Engineer: A lone cysteine sits in a loop beside the binding site of this target, a rhodanese-like domain-containing protein from a Chloroflexota bacterium. The target's sequence is: MIQEVDLQRAKELIGEGIPIVDVREQRDYDSAHVPGAVHIPLNDILMDTSILPEGDILFVCNVGVTSRVASEMALAAGRANVYNMSDGTKGWVAEGNPVDSA

The starting design is a helical minibinder of 88 residues: SEDESEEDVDEFIELIIEIYKLIKRMKEEGPTPEEVKELRERLEKFMREVKEAKEEDDDDDDALEELIQVVKILMRMLEKLYEKAERR

Backbone model:
Amino acid sequence: MIQEVDLQRAKELIGEGIPIVDVREQRDYDSAHVPGAVHIPLNDILMDTSILPEGDILFVCNVGVTSRVASEMALAAGRANVYNMSDGTKGWVAEGNPVDSA
Amino acid sequence: SEDESEEDVDEFIELIIEIYKLIKRMKEEGPTPEEVKELRERLEKFMREVKEAKEEDDDDDDALEELIQVVKILMRMLEKLYEKAERR
Repeated sequence: MIQEVDLQRAKELIGEGIPIVDVREQRDYDSAHVPGAVHIPLNDILMDTSILPEGDILFVCNVGVTSRVASEMALAAGRANVYNMSDGTKGWVAEGNPVDSA
Repeated sequence: SEDESEEDVDEFIELIIEIYKLIKRMKEEGPTPEEVKELRERLEKFMREVKEAKEEDDDDDDALEELIQVVKILMRMLEKLYEKAERR
């Protein structure tokens, strides 16, 4: 099941220790990403879903589309529950939340 | 009206997933050149539709741009299948 989550719910999940997977290109990730996010580009997921962290995952991209595709792929690969940050990194930044950079 | 815009993006995502599953099956079962050609034409048509939607609707510009990037990944995957399917 894919759960679309807003920024407030995403922060709760992050605080609970749910792994965050940023599926954008390297350049976007290096520029600004949600703190603690692991970078796994969508292309790599499409090639091999076993590279994803164990358990439930919070997927993130810029505006929630690419990360929704990643969520669907993880679900199709047998994951029971995944989260998609529907507002994306752009929403995260627009709300004034902190980011890391490479 | 906002629901209509989001429904279009959702429909594009569903099509992407369907196409990905077809590509995976073709890789596993061995593609025919005709199957690869047909899917390429479908992807090219889909790319034109997404770009056209992006030009007509500024509200979904970022989302449709993300869809374009995903379609490019699928086209690259299919190109590799096409090269193998052209063996005699």

How do the two fit together?

Analyst: The structures are computed, as is every verdict on whether a mutation strengthens, weakens or maintains binding; nothing is measured. The binder's first helix lies across the target's Val65, Arg68, Glu72, Met73 and Leu46. Its third helix meets the target's Leu42, Asn43 and Lys90, and the stretch from Asn62 to Thr66 just after that cysteine, Cys61.

Engineer: What does I13A, in the binder's first helix, do?

Analyst: Predicted affinity falls. Ile13 rests against the target's Val65 and Arg68, whereas alanine only grazes its Glu72. The binder's Phe12 and Tyr20 pick up the target's Val69 and Ala76, while its Ile17 loses Glu72. A methyl group probably cannot fill the space, so the helix settles differently. The starting sequence remains the working design.

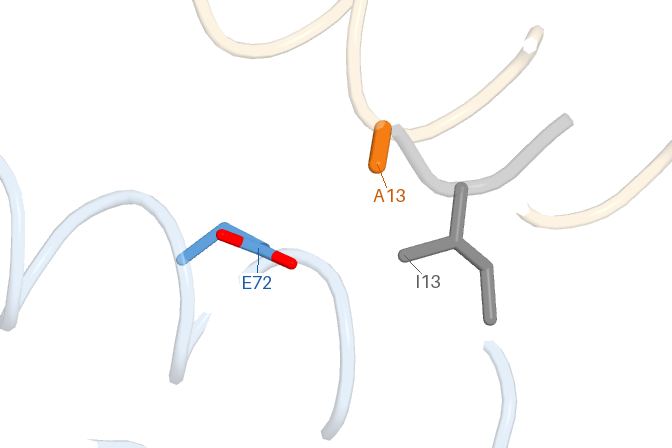
I13A near the target's Glu72, with the old binder overlaid on the new pose, the old side chain gray, the new one orange and target residues blue. Dashes in these pictures mark polar contacts in a single prediction; the discussion ignores those that don't recur across predictions.

Engineer: And D62N, E66D and L67A together, in the third helix?

Analyst: That design is predicted to bind more weakly. The binder's Glu66 hydrogen-bonds to the target's backbone at Asn62, Val63, Val65 and Thr66, and to the Thr66 side chain. Aspartate, a carbon shorter, merely leans on Val65. Asparagine at binder position 62 gives up the salt bridge to the target's Lys90, and Ala67 hardly reaches the Val65 that leucine covers. Any of these losses could contribute.

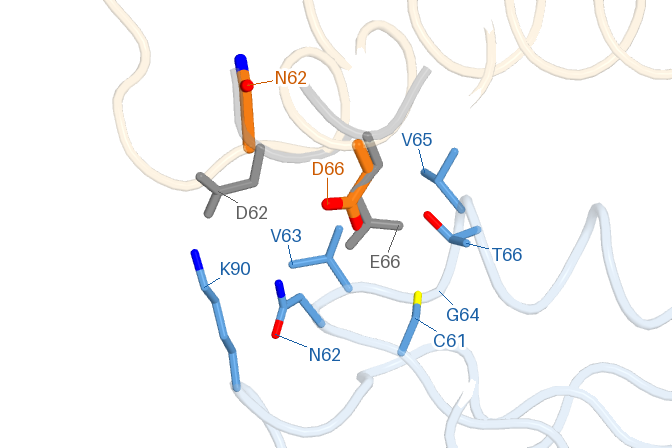
E66D and D62N beside the target's Cys61 to Thr66 and Lys90.

Engineer: What about E14G, E66Q and L67M?

Analyst: Predicted affinity decreases. Gln66 has glutamate's length, yet of the hydrogen bonds it keeps only the link to the backbone of the target's Thr66. Backbone NH groups suit a negative carboxylate, so a neutral amide may be a poor substitute. However, Met67 also loosens contact with the target's Val65, and glycine at 14, though without a steady target contact, could destabilize the first helix.

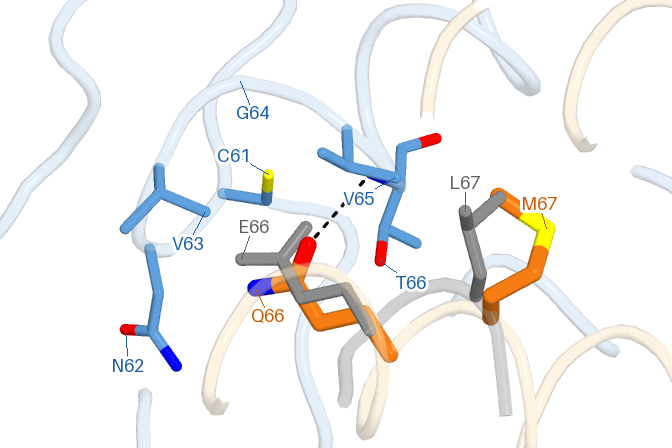
E66Q and L67M with the target's Cys61 to Thr66.

Engineer: How does L64F fare?

Analyst: It is predicted to bind more tightly and becomes the working design. Neither leucine nor phenylalanine at this third-helix position has a lasting contact with the target, so the contacts offer no explanation. The ring might improve packing within the binder.

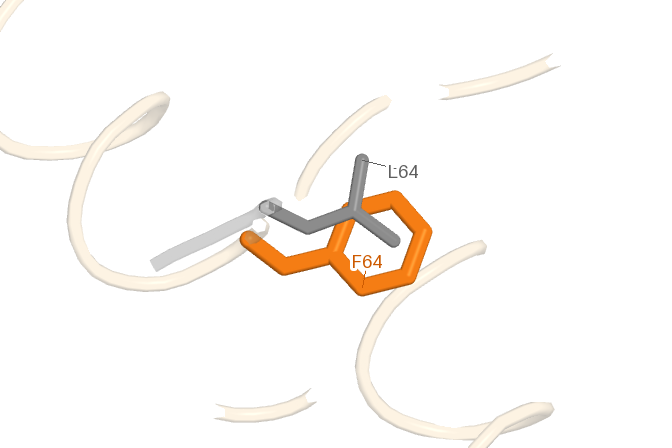
L64F, with no target residue close enough to draw.

Engineer: And L15D, in the first helix?

Analyst: Predicted affinity is essentially unchanged. Trading a hydrocarbon for a charge is chemically drastic, but neither side chain engages the target. The working design keeps Leu15.

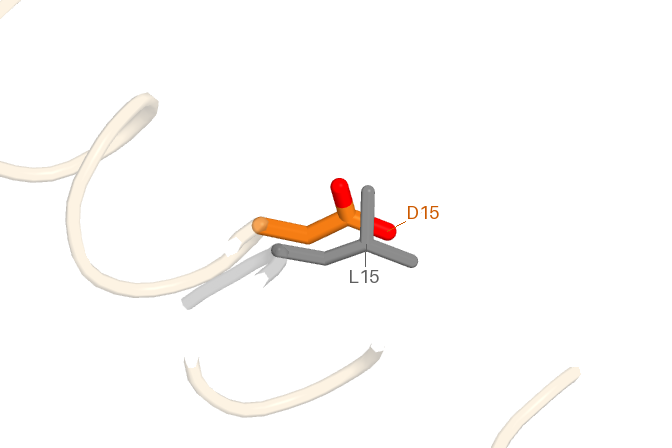
L15D, with no target residue near enough to show.

Engineer: What happens with E66R?

Analyst: Predicted affinity falls sharply. Arginine finds a salt bridge to the target's Asp28 and touches its Thr66, but glutamate's hydrogen bonds all vanish. The binder's Asp62 stops packing against the target's Val63 and Lys90, and its Val70 leaves Leu42. New contacts from the binder's Val9 and Ile73, to the target's Val65 and Leu46, don't compensate. A long, positive hydrogen-bond donor seems mismatched to a loop that offers donors itself.

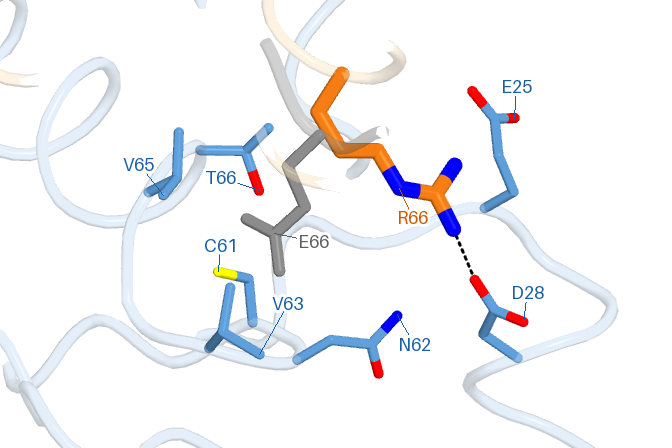
E66R with the target's Glu25, Asp28, Cys61 to Val63, Val65 and Thr66.

Engineer: What of R87A?

Analyst: Predicted binding holds about level. This position, at the end of the third helix, makes no steady target contact with either residue, so the charge appears dispensable. The mutation isn't carried forward.

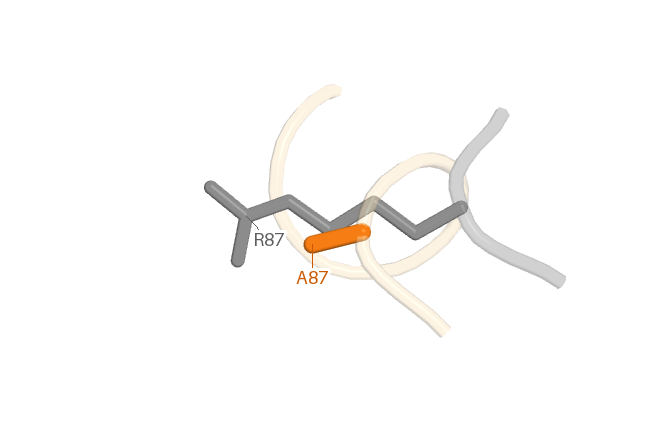
R87A, with the old binder overlaid on the new pose and no target residue within drawing range.

Engineer: Suppose I16V, I17L and E66Y come together?

Analyst: The design is predicted to bind far more weakly. In the first helix, the smaller Val16 only skims the target's Val69, and Leu17 keeps Glu72 but drops Val69 and Met73. Tyr66 lies against the target's Asn62, Val63 and Thr66 and hydrogen-bonds to Asn62, but glutamate's backbone bonds are gone. The binder's Asp62 again loses its packing, while its Ile73 gains the target's Leu46. Losing the carboxylate is a plausible cause, though it isn't isolated here.

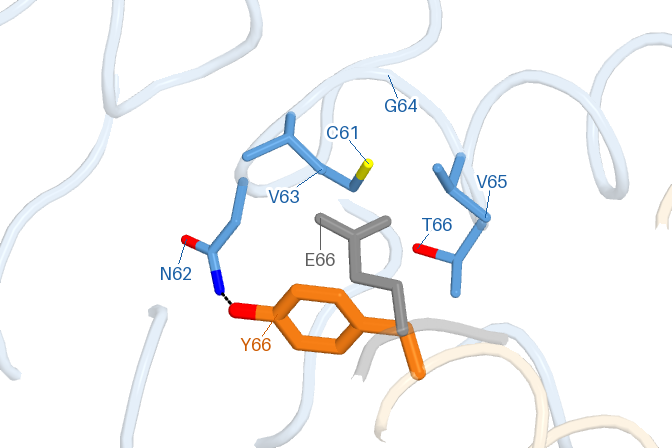
E66Y against the target's Cys61 to Thr66.

Engineer: What does M77V do, further along the third helix?

Analyst: Predicted affinity rises, and this becomes the working design. Methionine and valine both sit against the target's Leu46, so no new partner accounts for it. Perhaps a shorter, less flexible side chain fits there more easily.

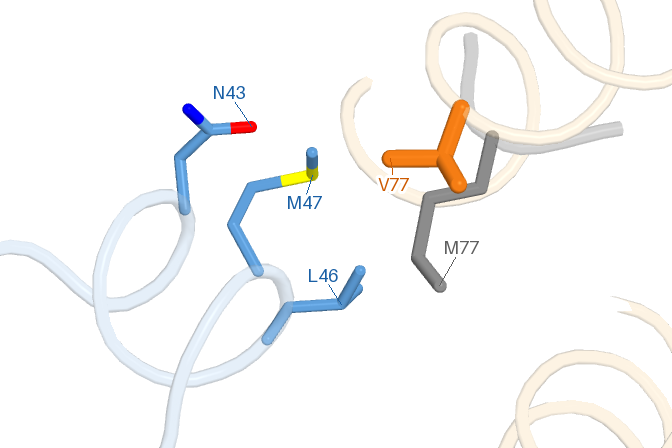
M77V near the target's Asn43, Leu46 and Met47.

Engineer: And I17L by itself?

Analyst: There is little change in predicted affinity. Ile17 touches the target's Val69 and Glu72, and leucine keeps only Glu72. That loss seems tolerable, which suggests the earlier large drop owes more to I16V or E66Y. Isoleucine stays.

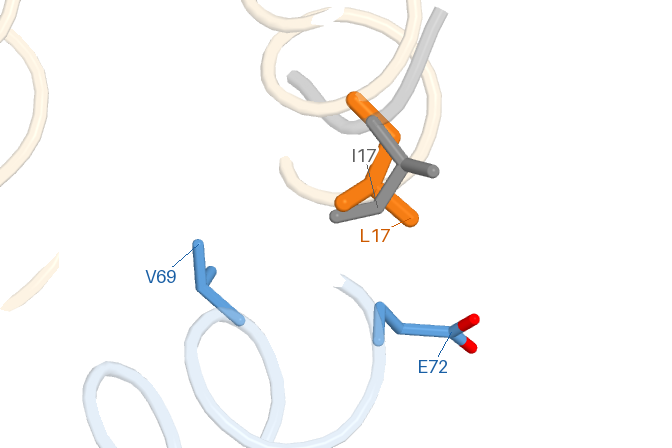
I17L beside the target's Val69 and Glu72.

Engineer: How about Y20F, in the same helix?

Analyst: Predicted affinity decreases. Both rings lie on the target's Leu46 and Met73, and the hydroxyl that is removed has no evident hydrogen bond to the target. The contacts leave this result unexplained, and Tyr20 is retained.

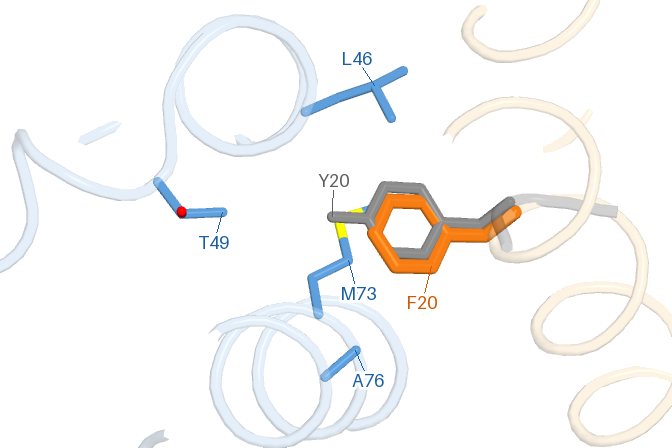
Y20F among the target's Leu46, Thr49, Met73 and Ala76.

Engineer: What follows from I13Y, L67M and I73H?

Analyst: This design is predicted to bind more weakly. Tyr13 keeps the target's Arg68 but trades Val65 for Val69, and Met67 scarcely meets Val65, which the binder's Phe12 now touches. His73, in the third helix, keeps the target's Leu42 and hydrogen-bonds to Glu25, but leaves Asn43. The binder also loses Asp10's salt bridge to Arg68, Ile17's contact with Val69 and Val70's with Leu42. The new polar bond apparently cannot offset the disturbed packing, though no one mutation can be blamed.

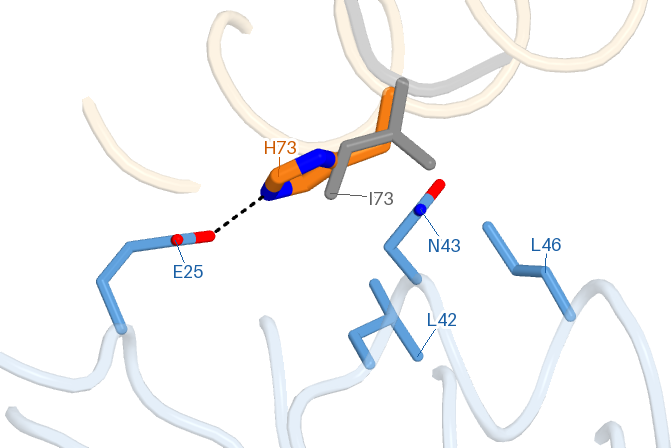
I73H with the target's Glu25, Leu42, Asn43 and Leu46.

Engineer: And I13L, I16Y and I17F, all in the first helix?

Analyst: Predicted affinity falls steeply. Tyr16 extends from the target's Val69 to Glu72 and Met73, hydrogen-bonding to the latter's backbone, and the binder's Phe12 gains Val69. But Leu13 loses Val65 and only brushes Arg68 and Glu72, Phe17 loses Val69 and hardly reaches Glu72, and the binder's Tyr20 comes away from Leu46 and Met73. Added bulk may be propping the helix off the surface.

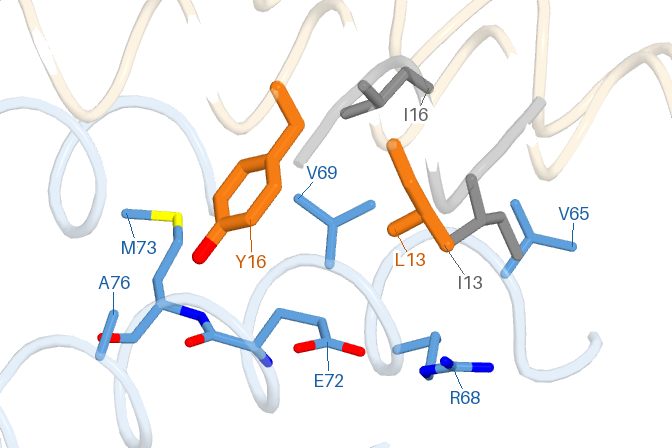
I13L and I16Y facing the target's Val65, Arg68, Val69, Glu72, Met73 and Ala76.

Engineer: What about P33L, V70I and V77N?

Analyst: Predicted affinity increases, and all three enter the working design. Asn77 still rests on the target's Leu46 and adds a hydrogen bond to Asn43, a natural partner for an amide. Ile70 covers the target's Leu42, Thr66 and Val69, just as valine does. Position 33, in the second helix, has no steady target contact before or after. Meanwhile the binder's Glu66 loses its bond to the backbone of the target's Asn62. The bond to Asn43 is an appealing explanation, but the three effects aren't separated.

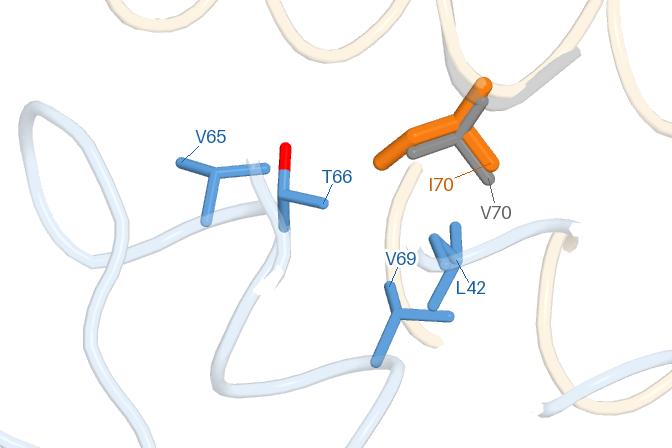
V70I against the target's Leu42, Val65, Thr66 and Val69.

Engineer: What does E66R do in this background?

Analyst: The design is predicted to bind much more weakly. Glutamate's bonds to the target's Val63 and Thr66 disappear, and arginine makes only glancing contact with Val65 and Thr66, this time without a bridge to Asp28. The binder's Asp62 also slips from the target's Val63 and Lys90, suggesting that Glu66 helps seat this end of the helix.

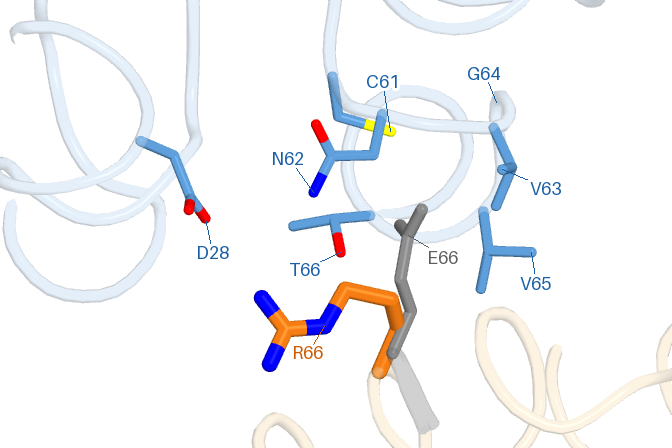
E66R with the target's Asp28 and Cys61 to Thr66.

Engineer: And I17L on the current working design?

Analyst: Predicted affinity stays about the same. Leucine again holds the target's Glu72 and releases Val69, so either isomer seems to serve. Ile17 remains.

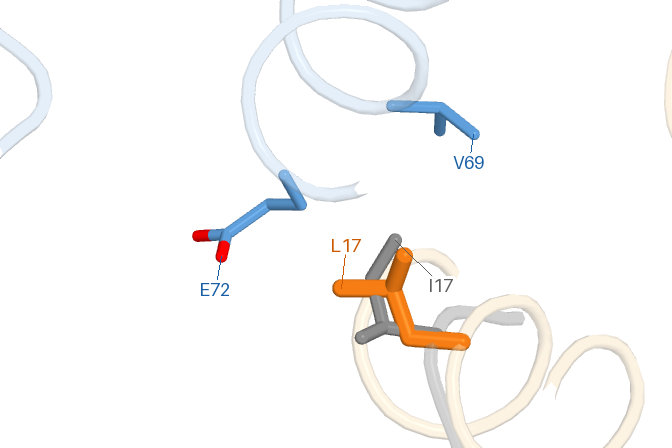
I17L next to the target's Val69 and Glu72.

Engineer: What about the reversion I70V?

Analyst: Predicted binding is comparable, and the working design keeps isoleucine. Valine reaches the same target residues, Leu42, Thr66 and Val69, and the binder's Glu66 regains the backbone of the target's Asn62. The extra carbon thus seems to matter little, pointing to V77N, P33L or both for the earlier gain.

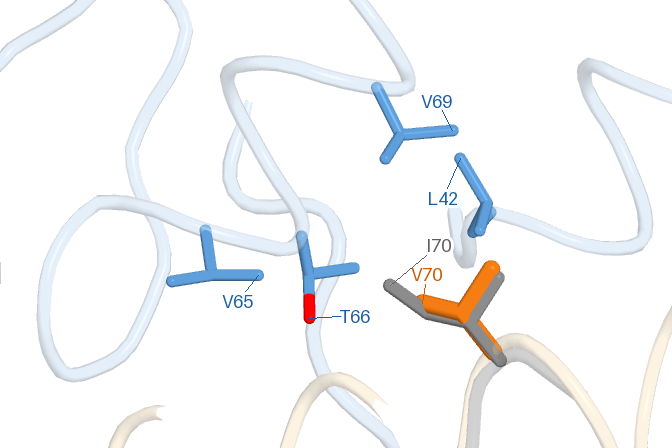
I70V with the target's Leu42, Val65, Thr66 and Val69.

Engineer: Which design comes out best overall?

Analyst: The one carrying P33L, L64F, V70I and M77N, which has a confidently modelled interface and is predicted to bind far more tightly than the start. Its sequence is: SEDESEEDVDEFIELIIEIYKLIKRMKEEGPTLEEVKELRERLEKFMREVKEAKEEDDDDDDAFEELIQIVKILMRNLEKLYEKAERR

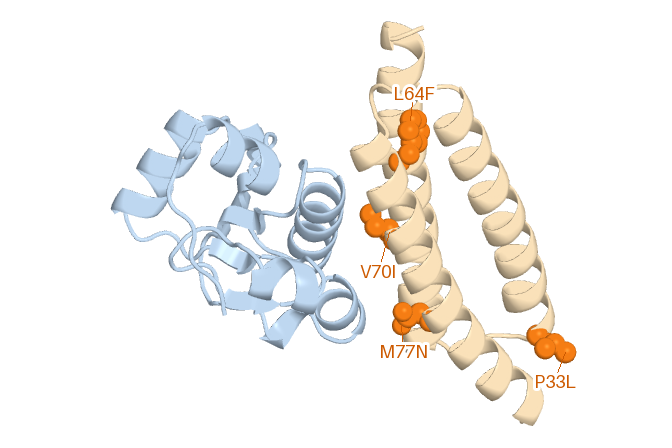
The final complex, with the target pale blue, the binder pale orange and side chains that differ from the start as orange spheres.

Engineer: So what does this target want from a binder?

Analyst: The predictions favor glutamate at binder position 66, its carboxylate hydrogen-bonding to the backbone just past the target's Cys61 and to its Thr66. Every design replacing it loses predicted affinity, although only arginine is tested alone. The best design also keeps salt bridges from its Asp10 and Asp62 to the target's Arg68 and Lys90, neither of them tested separately.

Around these, the predictions favor medium-sized aliphatic side chains over the target's Val65, Val69 and Leu42: isoleucine at binder positions 13, 16 and 73, leucine at 67, isoleucine or leucine at 17, and isoleucine or valine at 70. The support for 16, 67 and 73 comes only from combined mutations. By the target's Leu46, they prefer tyrosine to phenylalanine at binder position 20 and a compact residue at 77, where asparagine can also reach the target's Asn43. Phe64 helps without a steady target contact.

They argue against reversing the charge at binder position 66, shrinking 13 to alanine, or crowding the first helix with more aromatic rings. A new hydrogen bond or salt bridge does not appear to pay when it displaces the existing fit.